# Antibody variants against phosphoribosyl-AMP cyclohydrolase

The target is phosphoribosyl-AMP cyclohydrolase from Pseudomonadota, its residues written without a prefix: MSHDAGHVHGPTCGGTSDAGWLDRIRWDENGLVPAIAQDATSHRVLMMAWMNREALAETLRTGHAVYWSRSRQRLWRKGEESGNQQRVHEIRTDCDADVILLFIDQVGGVACHTGRESCFFRRLEGGRLGQGAAAAEAGARSSPAGGAGEVMTPSQAQPAPEPVWRDVDPVKVEPEKLYGASGVVHSHS

The starting antibody Fv has heavy (H:) and light (L:) chains, each numbered sequentially: VH: EVQLVESGGGLVQPGRSLRLSCTASGFTFTDFAISWVRQAPGKGLEWVAEIDRISKEGHTEYAESVKGRFTISRDDSKSIVYLQMNSLRTEDTALYYCTRYPMLGTRGSTDENAKKAVWGKGTTVTVSS VL: DIQMTQSPSSVSASVGDRVTITCRASQSGSNQVNWYQQKPGKAPKLLIYAVSNLQSGVPSRFSGSGSGTDFTLTISSLQPEDFASYFCQQLSYSTSTFGGGTKVEME

Folding the sequences together gives this model.
């Protein structure tokens, strides 16, 4: 075939298959990108983890989510031992190609090791989201009528309570039941 | 001070069992995977078993030479990793270390101690008739 | 399990020499290779992680390189404290394997 004679095989053609689609991802200085898992039906964000080139390639090959464990420095095949895998319907990247988004079905309905559907179960409460600018603006435009009676100026109002993180989602499966075969022990009495 | 301290080694006969412990202190134990590595007298290093953190489902892996005989587990409330060693063989005779890898690539700043590997001093297991 | 063939098994060298130690994996893995130094009676010390990254506090005369199946630790100018045994470790997809070790001895 004469078309091979005009073709220059660059470094990407050497001995092993290099997938050009993996090169389109902007891996960070450690060869990683964040990966978000979102439920394919409800569109709820379930968790965030990390992927390297091998994790993403393995996810495509198997159709199940495979992440990178930074603590073990190896692949994390989510749910492989328990059977609670994440079946992947679609893989996307963002406009800068530096984040992966997976649309998944979470087998068992629980993505979080805490037994909750989503790892994003803590809500910031006790602060007033977006109200700092409004309060400052109201204070600047507010002119108490003056006079008698207890009139609280914005500077005399009680400050907003210190914001706190609050668990706001239910435990759907007790954590002990998720990991009985994995060798992980929860001391819970 | 970041430490891993092994215990539970001893002299046992082939076919018997031992349980090793690895006690962690001075760092956030739940953030790390822990591995067991052994070294037979006058020999090189051999990776044995490993357990990941609970947020990674506590995933375990074993060297082929110990699979089915050894079980690694962790108790995060006590900051301890265990290695249950059953059906011991003379080939299992070694100094057993527990160790952790450095944590790499974290967003938003890190504990300086988290960026370093840690090894214990080891506990000796001798399997002899 | 991936086999790691480390060579040479020993090397005699003098202070100031360049020392090169190699490891060959039986198959390509994740390009996660660590290098350790071990002195008699001591626990191993991590020198290099993820092929080429220097652990904090390790002198810059140590360097790592490689990809695929072939990996190298280089000591650019041997110092008296560098006489020791060295081990590579390959971290594969699921398991890990150490090389057989290299003893660096005074000539």

All structures are computer models, and all binding effects are predicted from them rather than measured.

## H:G58Y

Is H:G58Y, in CDR-H2, an improvement or a regression in predicted binding? An improvement. Glycine only grazes S182 and V184, whereas tyrosine rests against G183 and V184. The added packing seems to outweigh contacts lost by H:I54 and H:E57. This mutant becomes the parent, the design that further swaps build on and are compared with.

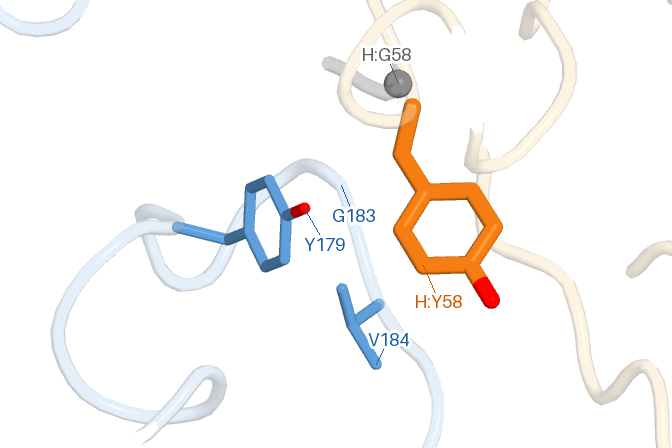
H:G58Y near Y179, G183 and V184, with the old side chain gray, the new one orange and target residues blue. Each close-up shows one of several predicted models, with close polar atoms joined by dashes; some don't hold up in repeat predictions, and the text doesn't count them.

## L:S94Y

Would you expect L:S94Y, in CDR-L3, to destabilise the complex? No, stability likely stays the same. Serine brushes R72 and R74, while tyrosine hydrogen-bonds to E80. The new bond brings no evident gain, and the parent stays.

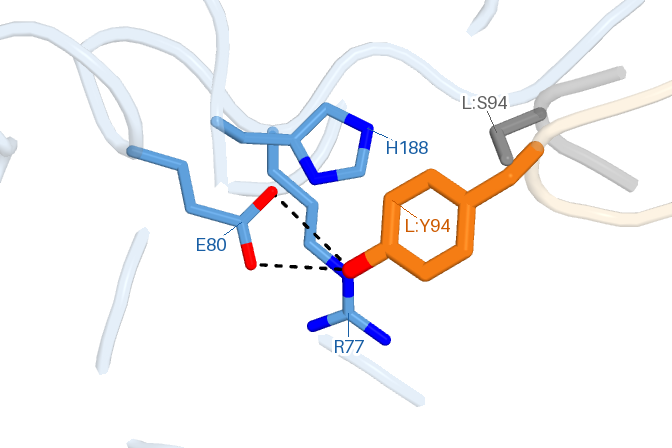
L:S94Y with target R77, E80 and H188.

## H:Y101G

What is the expected outcome of H:Y101G, in CDR-H3? Probably greatly diminished binding. The parent's tyrosine lies against R72 and Q73, and the glycine mutant cannot be placed reliably on the target. Removing the ring plausibly costs that packing and loosens the loop.

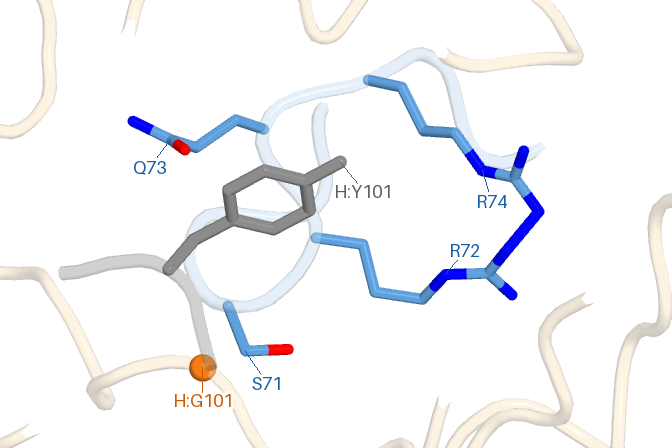
H:Y101G with target S71, R72, Q73 and R74.

## L:N34D

Does L:N34D, in CDR-L1, improve on the parent's predicted binding? No, it is a large regression. Asparagine makes only marginal contact with Q73, and the mutant has no dependable bound structure. The contacts do not explain so large a loss.

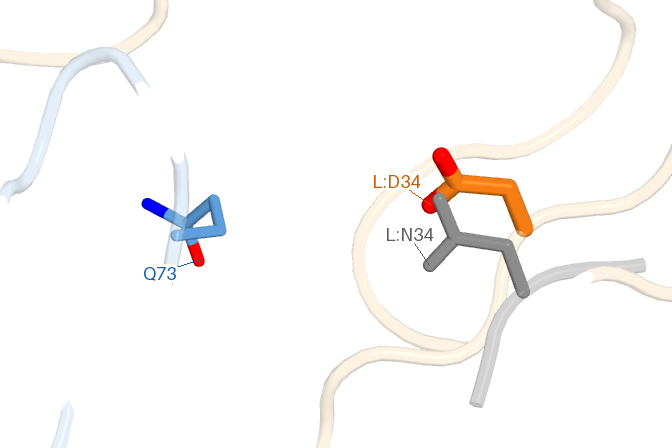
L:N34D with target Q73.

## H:Y101N and L:S30Y

Would you expect H:Y101N with the CDR-L1 swap L:S30Y to destabilise the complex? Yes, it is likely destabilised. H:N101 only skims S71, R72 and Q73, giving up the ring's packing. L:Y30 also meets E54 more loosely than serine does, so either swap could contribute.

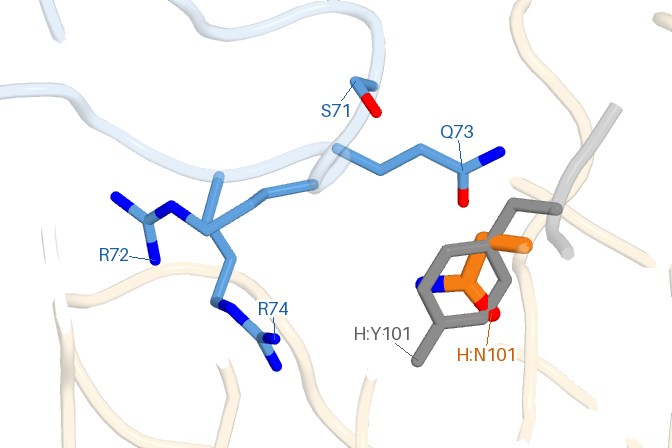
H:Y101N with target S71, R72, Q73 and R74.

## L:N53K

What is the expected outcome of L:N53K, in CDR-L2? Probably improved binding. Asparagine has no consistent target partner, but lysine hydrogen-bonds to N30 and the backbone of E29. Its length and positive charge appear to suit this loop with its acidic residue. Elsewhere, H:E57 regains a hydrogen bond to W76. This mutant becomes the parent.

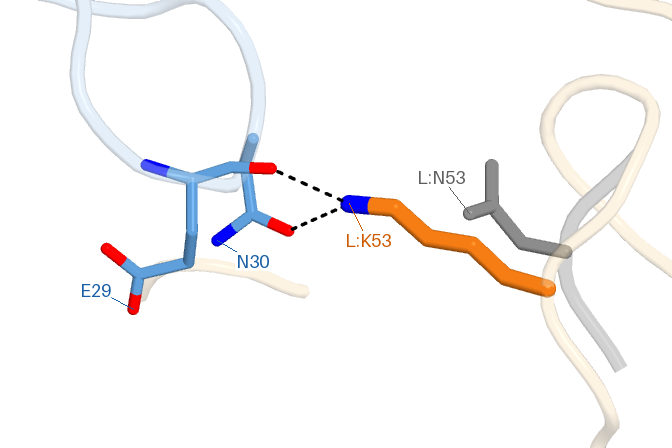
L:N53K with target E29 and N30.

## H:D52E and H:Y101N

Is H:D52E with H:Y101N a predicted improvement or a regression? A large regression. In CDR-H2, H:D52 hydrogen-bonds to S69 and S71 and forms a salt bridge with R72. The mutant yields no trustworthy binding arrangement. Glutamate keeps the charge but may be too long for this network, though its effect cannot be separated from losing the H:Y101 ring.

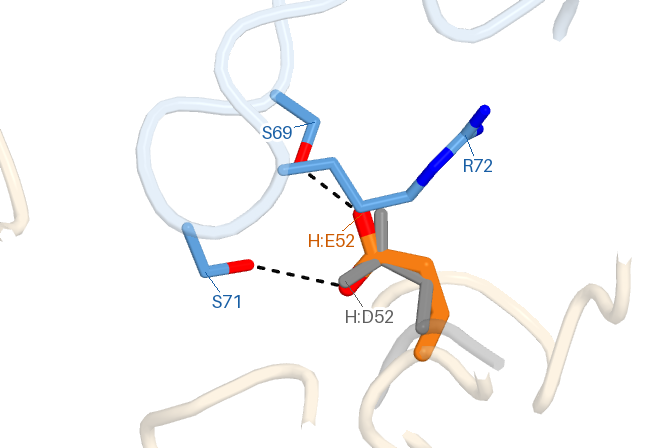
H:D52E with target S69, S71 and R72.

## H:Y101W

Would you expect H:Y101W to destabilise the complex? Yes, it is likely destabilised. In this parent, tyrosine packs against R72 and Q73 and hydrogen-bonds to R74. Tryptophan makes only glancing contact from S71 to R74, suggesting that tyrosine's shape, and perhaps its hydroxyl, matters beyond being aromatic.

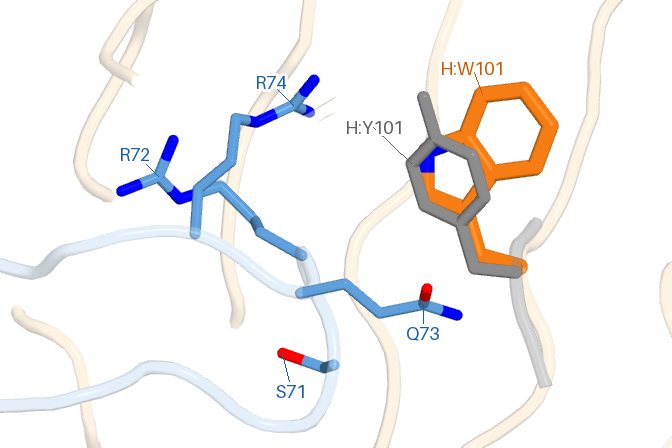
H:Y101W with target S71, R72, Q73 and R74.

## L:Y93M and L:S94K

What is the expected outcome of L:Y93M with L:S94K, both in CDR-L3? Probably unchanged binding. Methionine keeps tyrosine's packing against L75 but loses its contacts with R77. Lysine, like serine, hardly engages the target. Both positions seem tolerant, although opposing effects could cancel. Neither swap is kept.

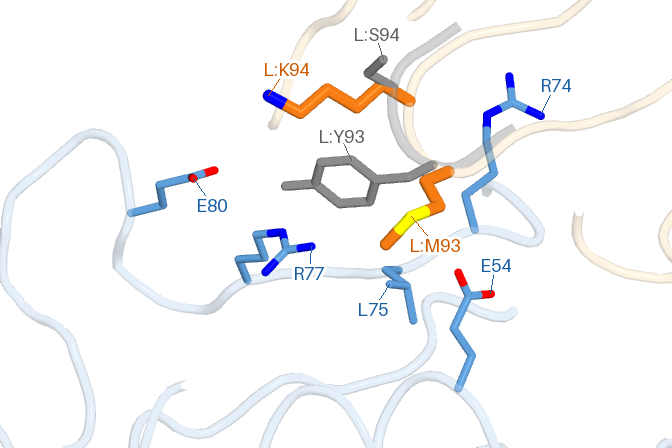
L:Y93M and L:S94K with target E54, R74, L75, R77 and E80.

## H:R53N and L:T95Y

In predicted binding, is H:R53N with L:T95Y an improvement or a regression? An improvement. In CDR-H2, H:R53 holds a positive charge close to R70; asparagine removes that charge and hydrogen-bonds to S71. In CDR-L3, L:T95 has a backbone hydrogen bond to R74, which L:Y95 merely brushes, while L:Y93 gains one to R72. Relief of repulsion is a plausible cause, but neither swap is tested alone. Both enter the parent.

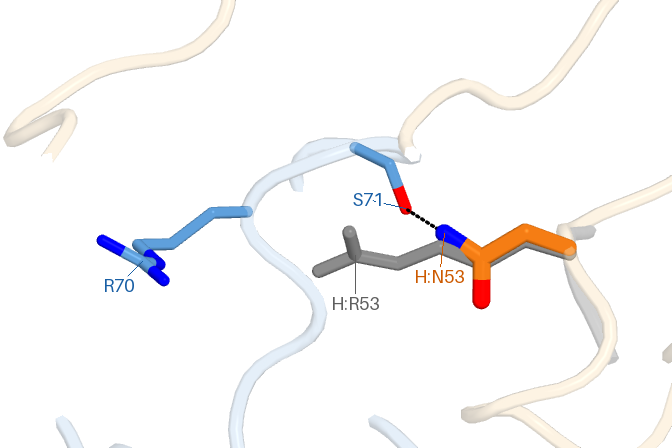
H:R53N with target R70 and S71.

## H:Y101D and L:K53T

Would you expect H:Y101D with L:K53T to destabilise the complex? Yes, it is likely strongly destabilised. Aspartate forms a salt bridge with R72 but gives up Q73, and threonine loses lysine's bond to the E29 backbone. The antibody also shifts, losing H:A33 packing against S71, H:E50 packing against R72 and the H:D52 bond to S69. The new charge pair apparently cannot repay these losses.

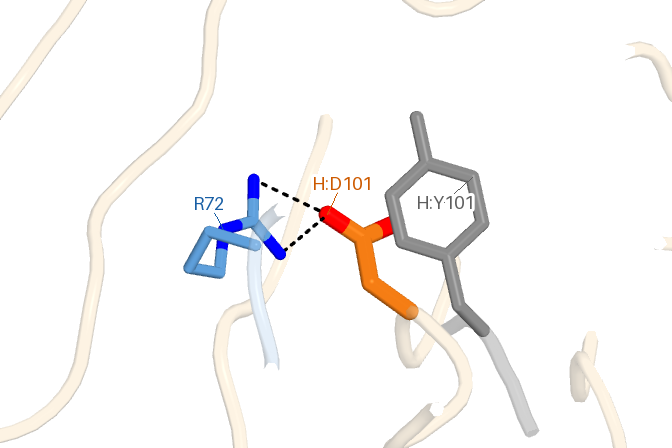
H:Y101D with target R72, the parent overlaid on the mutant's pose.

## H:A33F

What is the expected outcome of H:A33F, in CDR-H1? Probably much weaker binding. Alanine's methyl group sits against S71 and R72, and no convincing complex emerges with phenylalanine. There is presumably too little room for a ring.

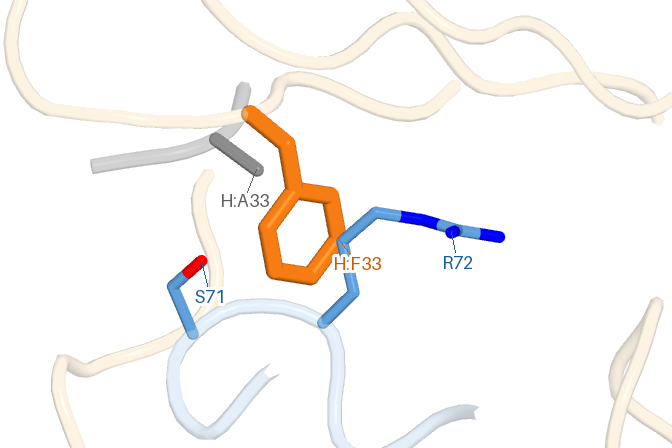
H:A33F with target S71 and R72.

## H:E57R

Is H:E57R, in CDR-H2, a predicted improvement or a regression? A regression. Glutamate forms a salt bridge with K78, hydrogen-bonds to W76 and the G79 backbone, and lies against Y179. Arginine instead leans on L178 and brings a positive charge near K78, likely turning attraction into repulsion.

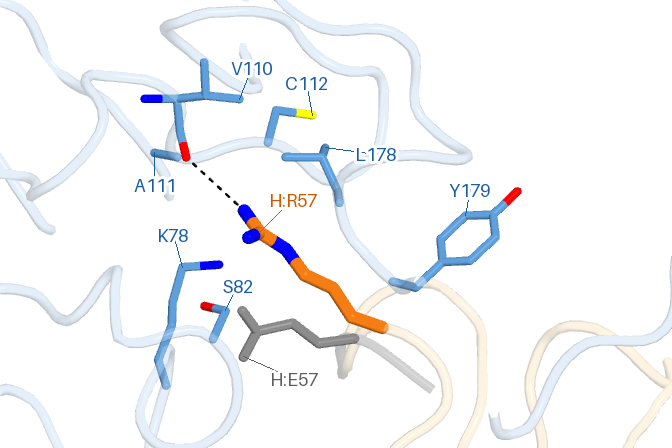
H:E57R with target residues including K78, L178 and Y179.

## H:S55D

Would you expect H:S55D, in CDR-H2, to destabilise the complex? No, stability likely stays the same. Serine lightly touches W76 and H113, while aspartate hydrogen-bonds to H113. The cost of stripping water from a carboxylate may offset that bond. The parent stays.

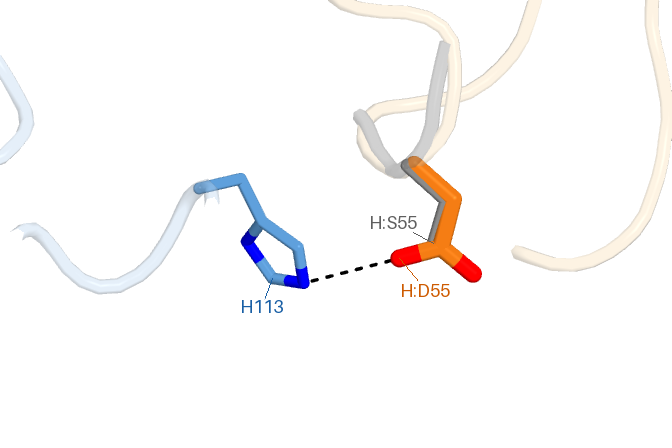
H:S55D with target H113.

## H:L104R

What is the expected outcome of H:L104R, in CDR-H3? Probably sharply diminished binding. Leucine only just reaches N30 and R70, and the mutant's placement is too uncertain to give contacts. An added positive charge near R70 may be unfavorable, but that remains conjecture.

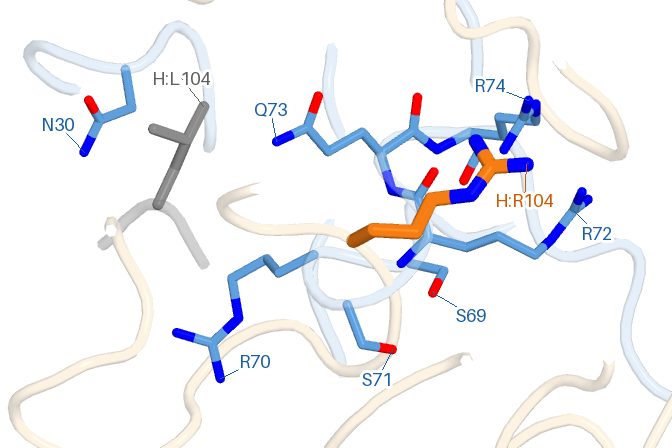
H:L104R laid onto the parent's pose, with target N30 and S69 through R74.

## The resulting design

The best design carries H:R53N, H:G58Y, L:N53K and L:T95Y: VH: EVQLVESGGGLVQPGRSLRLSCTASGFTFTDFAISWVRQAPGKGLEWVAEIDNISKEYHTEYAESVKGRFTISRDDSKSIVYLQMNSLRTEDTALYYCTRYPMLGTRGSTDENAKKAVWGKGTTVTVSS VL: DIQMTQSPSSVSASVGDRVTITCRASQSGSNQVNWYQQKPGKAPKLLIYAVSKLQSGVPSRFSGSGSGTDFTLTISSLQPEDFASYFCQQLSYSYSTFGGGTKVEME

It is predicted to bind far better than the start, and its interface is modelled with moderate confidence.

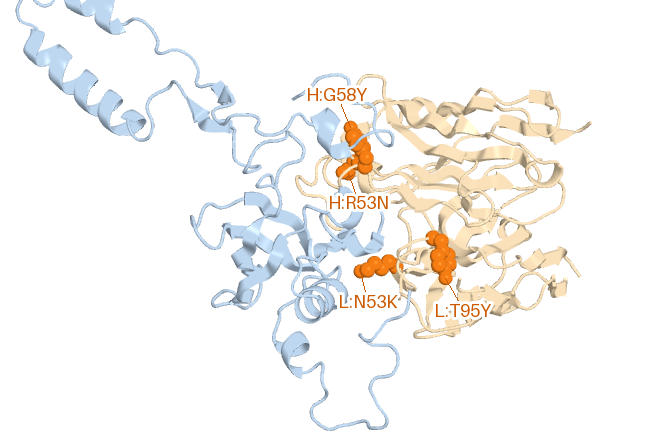
The whole complex, with the target pale blue, the antibody pale orange and side chains that differ from the start as orange spheres.

## What this target wants

The predictions favor a close fit around the arginine-rich stretch from S69 to R74. That means a small side chain at H:33, acidic H:E50 facing R72 and R74, short H:D52 bonding to S69 and S71, and tyrosine at H:101, where every mutant with a replacement fares worse.

Around this core, they favor an acid at H:57 for K78, an aromatic ring at H:58 against Y179, S182 and G183, and lysine at L:53 reaching the E29 backbone. Neutral, polar H:N53 and aromatic L:Y95 are favored as a pair. H:55, L:93 and L:94 appear to tolerate the swaps tried.

The predictions argue against bulk at H:33, an acid at L:34, and arginine facing K78 or R70. They also suggest that an extra hydrogen bond or salt bridge is no guarantee of gain, especially when established packing is lost.